The target is an XRE family transcriptional regulator from Bacillota.

Target sequence: MKSTDELINDLKKQDQTSFLENETDYVQSGGAYLSKLLKEHHLQPGNLIRDLELERSYAYQILRGTRKPTRILLLRIGFYLQLSLSEFQRMLSICQRAILYPRNRFDAAIIYALEHNMSIDDLNDLLEEIGEPPLR

Starting minibinder sequence: NKLDEEIEVQGADAFFPIAMAVEAFVEEKGIDLSEKEMSKLLNKIDKPFMKDYKKIMRKLNGVEDDQ

Computed backbone of the complex, before any changes:
């Protein structure tokens, strides 16, 4: 699998769409990726729905890939699954939401929480202290 | 109670492939539903499914209905 920089360089040079034939260079849909993450963590859709208090039809559509998850939901999923920062950034990117940017106060608090192994409850306390909305 | 919560989790897991089939059928027929309209359709199927699923699974676990 090519690095992101290698793929960008190939795209700059190509004058045909043959680059699309190598499926290993491209990511699956956001819904498929989230379903894969759940499976890797030995979880099922019902676990996600119950533990994150999701409306069931919303969750079904997200996991099928026919509805785009909110950024807040993805951040909650990341803490729920105890993802590393790199895994967080990958999930956000695949689901086409803004990745964490450390010069943004809200995102900085999230990155800080991840690097210090804070719970989502501890993160929400931090966010309130610095005047940012809680993750919820 | 814990049994009812576990049954709801299992019911959602059982309904997910049905939800996928409903969405796939709607798309195959060229029916253009908004996200809200699809949610209403899924809820109309999901709610009676979950009601029957809970009733059946409580019975299989030996729990009598209160009324």

Every structure here is modeled, and every verdict on binding is a prediction drawn from those models, not a measurement.

What happens when the starting binder takes M20N, S39Y and D46E together? The step is predicted to destabilize the complex severely, so the start remains the reference, the best design so far. Originally, binder Met20 rests on target Arg64, Ser39 hydrogen-bonds to target Ser57, Gln61 and Arg67, and Asp46 engages target Arg56 and Tyr60. The variant cannot be placed reliably, and no single change can be blamed.

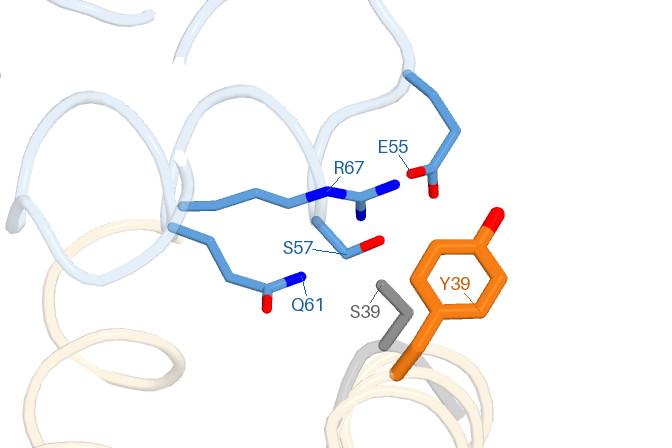
S39Y is overlaid on the earlier pose near target Ser57, Gln61 and Arg67, with the old side chain gray, the new one orange and target residues blue. Only one of the repeated predictions is pictured each time, with dashes for its possible hydrogen bonds; only those that persist from model to model count as bonds in the text.

How does N43L, in the binder's second helix, fare? It is computed to be unfavorable and is dropped. Leucine lies against target Glu55 and Ser57 but cannot make asparagine's hydrogen bond to Ser57. Binder Ser39 also loses its bonds to target Gln61 and Arg67, so the packing probably fails to repay the lost polar contacts.

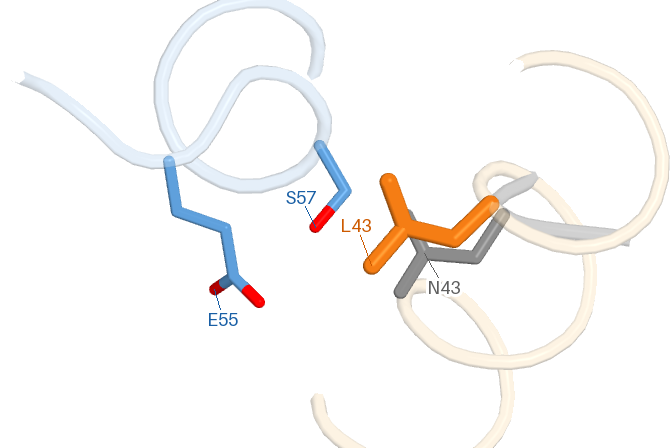
N43L is shown beside target Glu55 and Ser57.

What does V9I do in the first helix? This change is predicted to destabilize the complex, and valine stays. Isoleucine keeps the contacts with target Gly46 and Arg50 and adds Asn47, while binder Glu5 gains a salt bridge to Arg50. These gains do not explain the result.

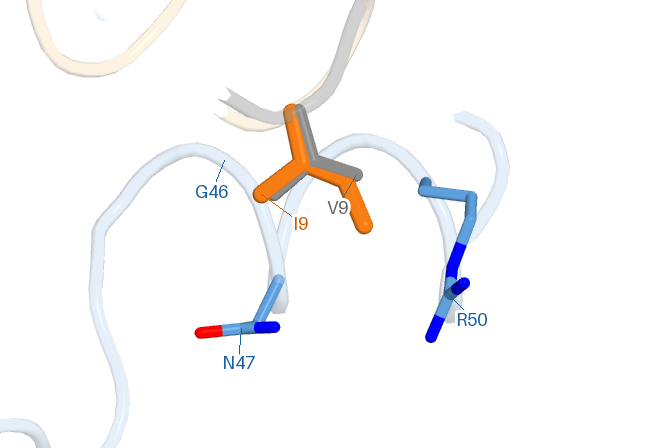
V9I appears with target Gly46, Asn47 and Arg50.

What comes of combining V9E, A12D and D13N in that helix? The combination is computed to be highly unfavorable and is discarded. In the reference, all three positions lie near target Gly46; the variant has no dependable pose. Replacing two small nonpolar groups with charges may be costly, though this step cannot separate the changes.

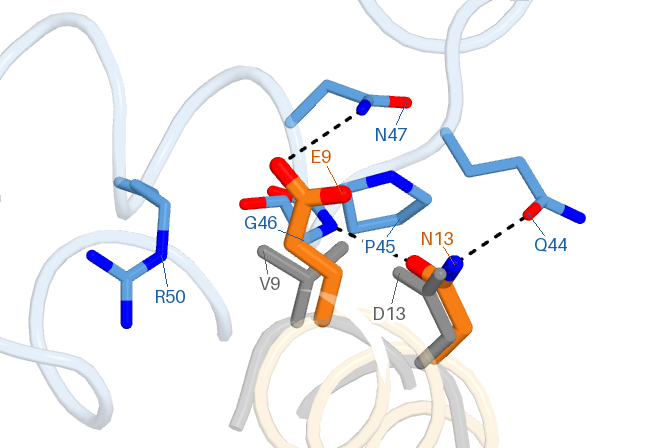
V9E and D13N are drawn with target Gln44, Gly46 and Arg50.

How does the complex respond to A19M? Strong destabilization is predicted, so the reference stands. Binder Ala19, in the first helix, sits against target Tyr60. With methionine no credible binding arrangement emerges, suggesting too little room for a long side chain.

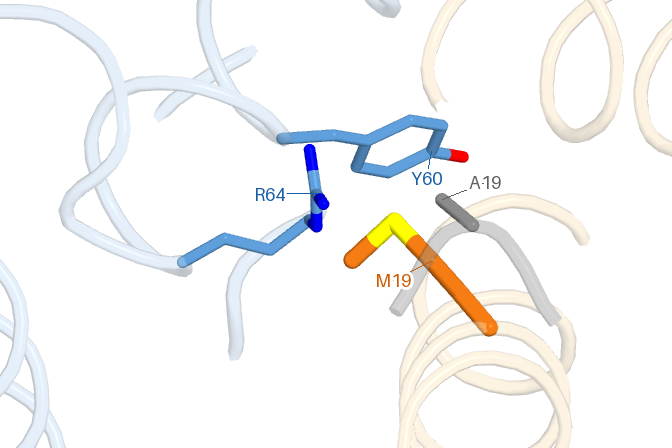
A19M is shown near target Tyr60 and Arg64.

What about D13N on its own? It is predicted to stabilize the complex and becomes the reference. Like aspartate, binder Asn13 touches target Gln44 and hydrogen-bonds to the Gly46 backbone, but it adds a hydrogen bond to Gln44. An amide can both donate and accept such bonds, which may suit this site.

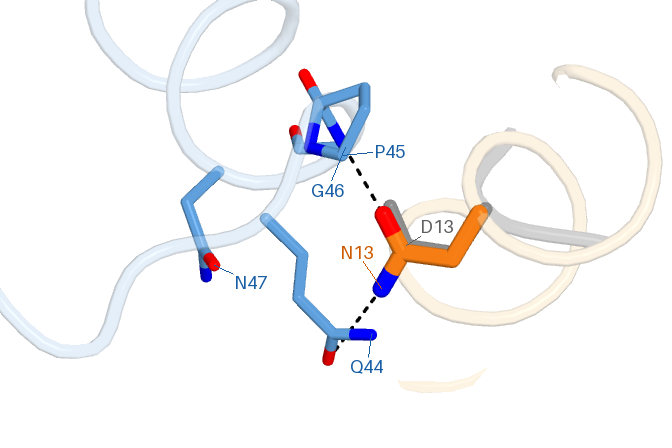
D13N appears beside target Gln44, Pro45, Gly46 and Asn47.

With Asn13 in place, what follows from M20Q, E35Q and D46M? The computed effect is very unfavorable, and none is kept. Binder Gln20 all but loses methionine's contact with target Arg64. Gln35 gives up the salt bridge to target Arg67, while Met46 forfeits the salt bridge to target Arg56 and the hydrogen bond to Tyr60. Any of these losses could contribute.

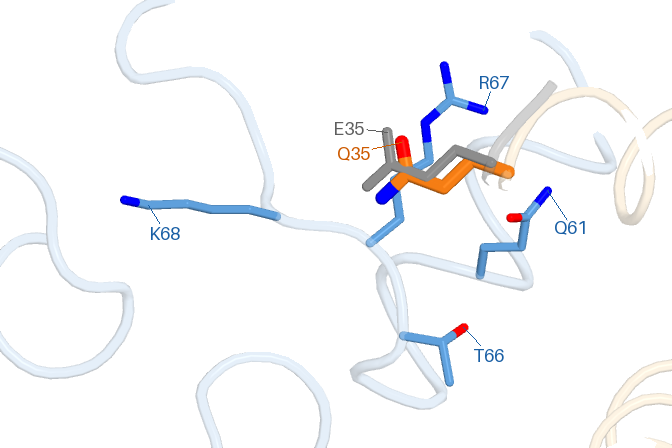
E35Q is drawn with target Gln61, Thr66, Arg67 and Lys68.

How do A12V, E35S and D46E perform together? They are predicted to destabilize the complex greatly and are set aside. Binder Val12 meets target Gly46, Arg56 and Tyr60, which alanine only grazes, and Glu46 preserves aspartate's polar contacts. However, target Arg67 loses its salt bridge to binder position 35 and its hydrogen bond to binder Ser39, and some second-helix packing disappears. Those losses may outweigh the gains.

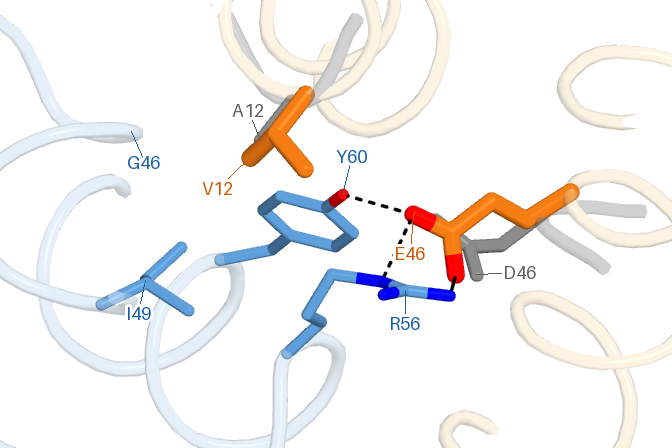
A12V and D46E are shown with target Gly46, Ile49, Arg56 and Tyr60.

What is the effect of N13W? It is computed to be strongly unfavorable, so asparagine remains. The model finds no trustworthy pose. A bulky indole probably cannot fit where the small amide bonds to target Gln44 and the Gly46 backbone.

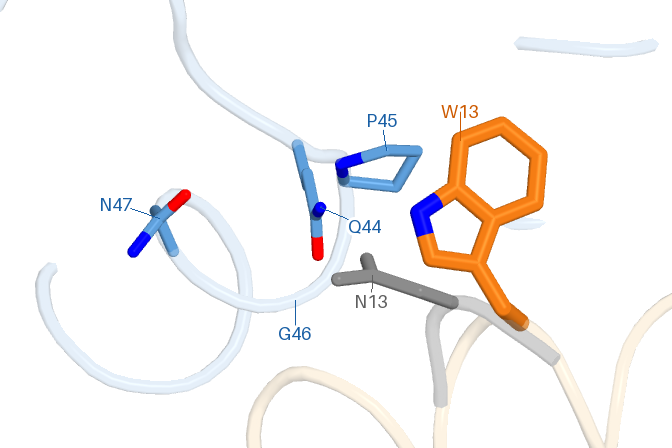
N13W appears near target Gln44, Pro45, Gly46 and Asn47.

Where does F15M, in the first helix, lead? The change is computed to be favorable and joins Asn13 in the reference. Both phenylalanine and methionine lean on target Tyr60, so the contacts do not explain the difference. The flexible methionine may simply settle better against the ring.

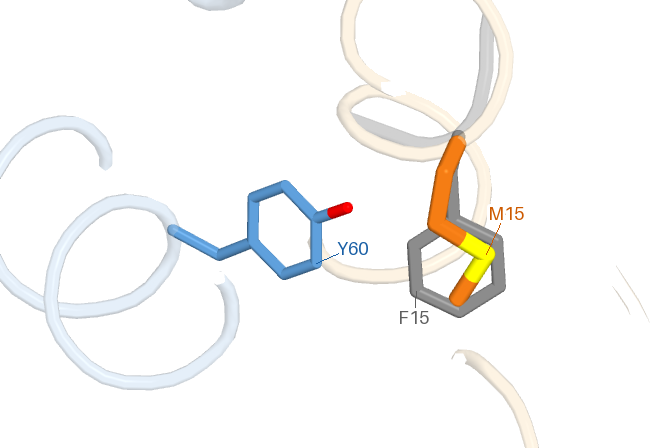
F15M is shown against target Tyr60.

What happens with D46Y in the second helix? A large destabilization is predicted, and aspartate stays. Tyrosine still touches target Arg56 but loses the salt bridge to it, along with the packing and hydrogen bond to target Tyr60. Binder Met38 and Asn43 lose contacts too. A compact negative group seems better matched to this arginine and tyrosine pair.

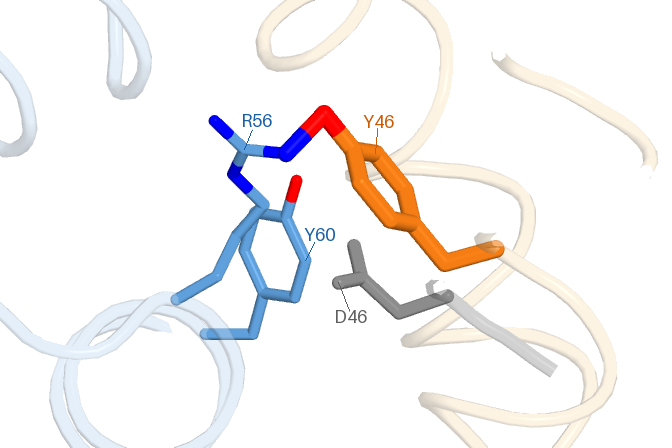
D46Y is drawn beside target Arg56 and Tyr60.

How does S39D, on the same helix, compare with the reference? Predicted stability is essentially unchanged, and serine is retained. Aspartate keeps the hydrogen bond to target Gln61 and replaces the one to Arg67 with a salt bridge. The cost of stripping water from the new charge may offset that attraction.

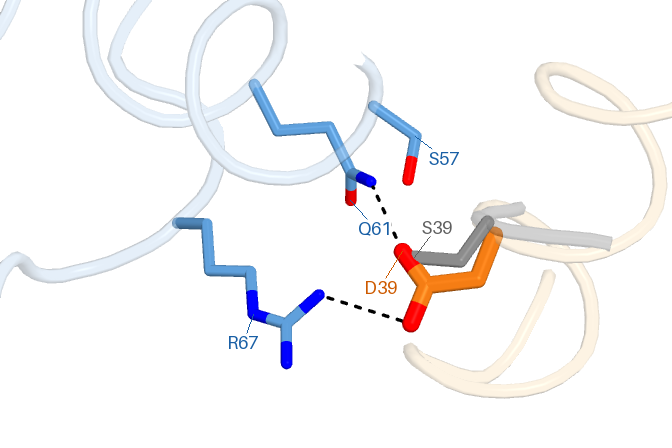
S39D appears with target Ser57, Gln61 and Arg67.

What does A12D do alone? It is predicted to destabilize the complex sharply and is rejected. Binder Ala12 lightly brushes target Gly46, Ile49, Arg56 and Tyr60, whereas the variant yields no reliable pose. Despite the nearby arginine, this partly nonpolar site probably accommodates a carboxylate poorly.

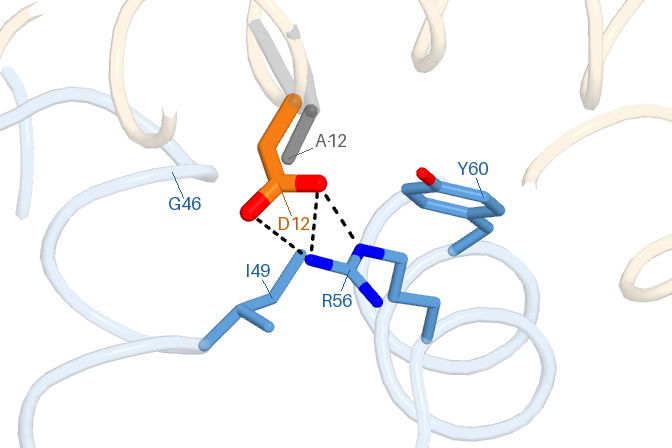
A12D is shown among target Gly46, Ile49, Arg56 and Tyr60.

What results from A12I, E23M and E35Q together? This step is predicted to stabilize the complex, and all three enter the reference. Binder Ile12 packs against target Gly46, Ile49 and Arg56, which alanine hardly reaches. Met23, also in the first helix, trades glutamate's contacts with target Thr66 for Tyr60 and Gln61 while keeping Arg64. Binder Gln35 loses the salt bridge to target Arg67 but bonds to the Thr66 backbone, and binder Glu5 and Glu8 gain salt bridges to target Arg50. Fuller nonpolar packing plausibly helps, but no single change can take the credit.

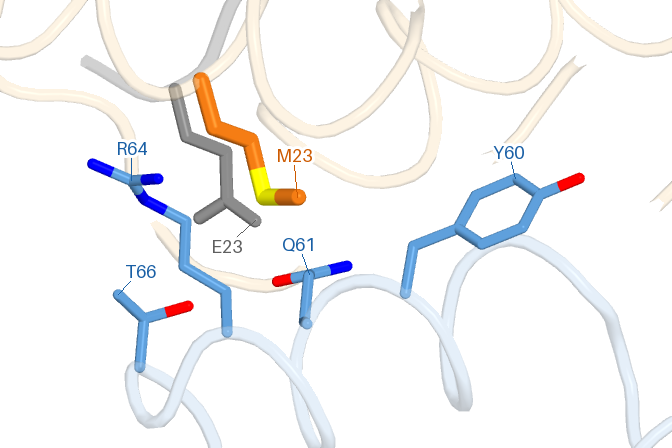
E23M is drawn with target Tyr60, Gln61, Arg64 and Thr66.

How does this reference take M20I in the first helix? The computed effect is about neutral, so methionine stays. Isoleucine maintains contact with target Arg64 but no longer reaches Tyr60, suggesting that this particular contact with the ring is dispensable.

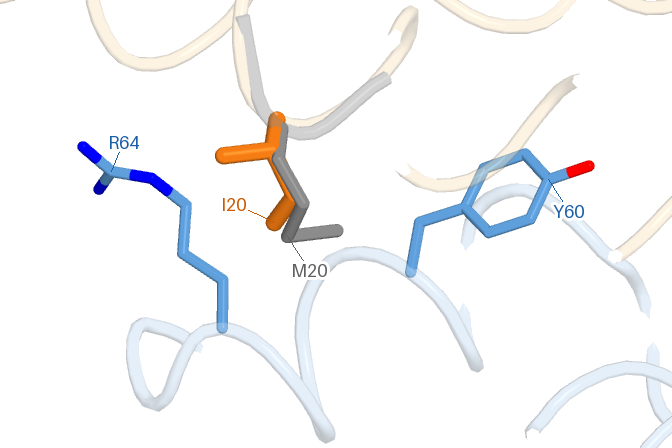
M20I appears beside target Tyr60 and Arg64.

What about F16I, one helical turn away? It is computed to be very unfavorable and is not adopted. Binder Phe16 spans target Pro45, Tyr60 and Leu63, while isoleucine misses Leu63, and hydrogen bonds around target Thr66 and Arg67 shift. The broad ring likely fills this hydrophobic patch as a smaller, branched group cannot.

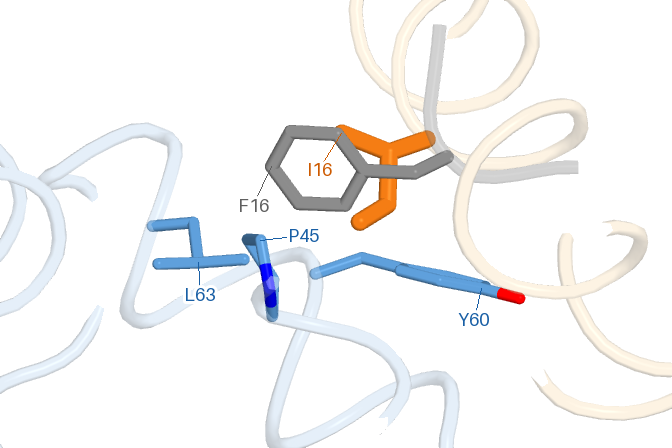
F16I is shown with target Pro45, Tyr60 and Leu63.

How does N13S fare? Serine is predicted to destabilize the complex, leaving asparagine in place. It makes the same kinds of contact with target Gln44 and Gly46, while target Arg67 switches its hydrogen bond from binder Ser39 to Gln35. The contacts offer no clear explanation.

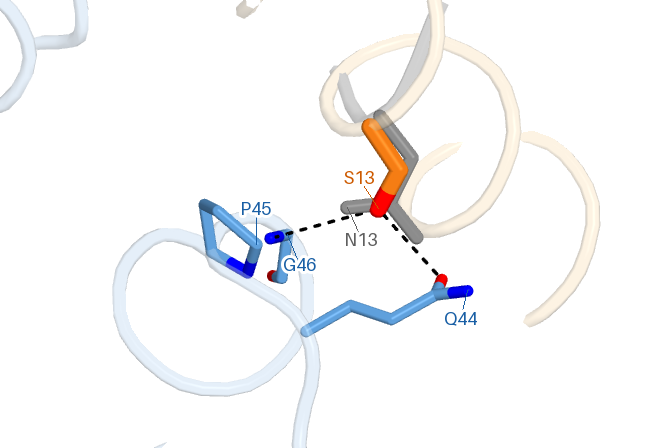
N13S is drawn near target Gln44, Pro45 and Gly46.

What does Q35H do in the second helix? Computed stability stays about level, and glutamine is kept. Histidine still lies against target Arg67 but lacks the bond to the Thr66 backbone, and binder Ser39 loses its bond to Arg67. Neither bond appears decisive here.

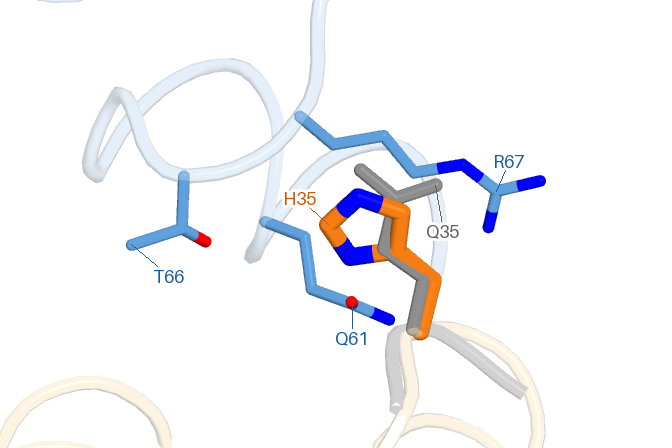
Q35H appears with target Gln61, Thr66 and Arg67.

The best design overall carries A12I, D13N, F15M, E23M and E35Q. Its interface is modeled with confidence, and its complex is predicted to be far more stable than the starting one.

Final sequence: NKLDEEIEVQGINAMFPIAMAVMAFVEEKGIDLSQKEMSKLLNKIDKPFMKDYKKIMRKLNGVEDDQ

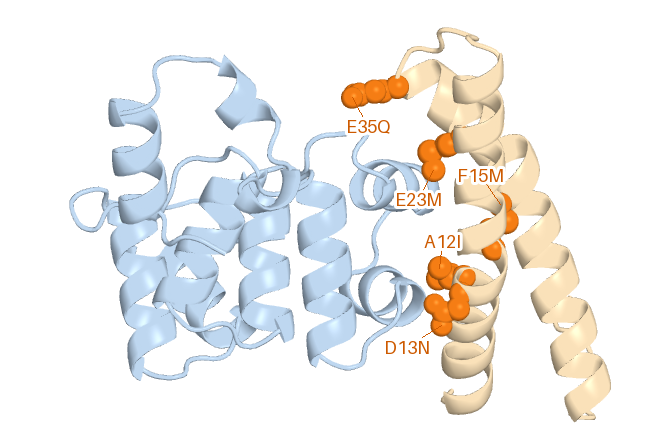
The whole final complex shows the target in pale blue and the binder in pale orange, with side chains that differ from the start as orange spheres.

For this target, the predictions favor a first helix that covers target Tyr60 and its surroundings with well-fitted nonpolar groups: flexible methionine at binder position 15, an aromatic ring at 16, small alanine at 19, and methionine or isoleucine at 20. Binder Ile12 and Met23 extend that surface, although they are supported only as a set with Gln35.

Among polar contacts, the predictions favor an amide at binder position 13 for target Gln44 and Gly46, asparagine over leucine at 43, and aspartate at 46 for target Arg56 and Tyr60. Binder glutamates at 5, 8 and 27 pair with target Arg50 and Arg64 in the model but are never varied. Binder position 39 accepts serine or aspartate, and 35 accepts glutamine or histidine. The predictions argue against an acid at 12, tryptophan or serine at 13, isoleucine at 9 or 16, a long side chain at 19, and giving up the charge at 46.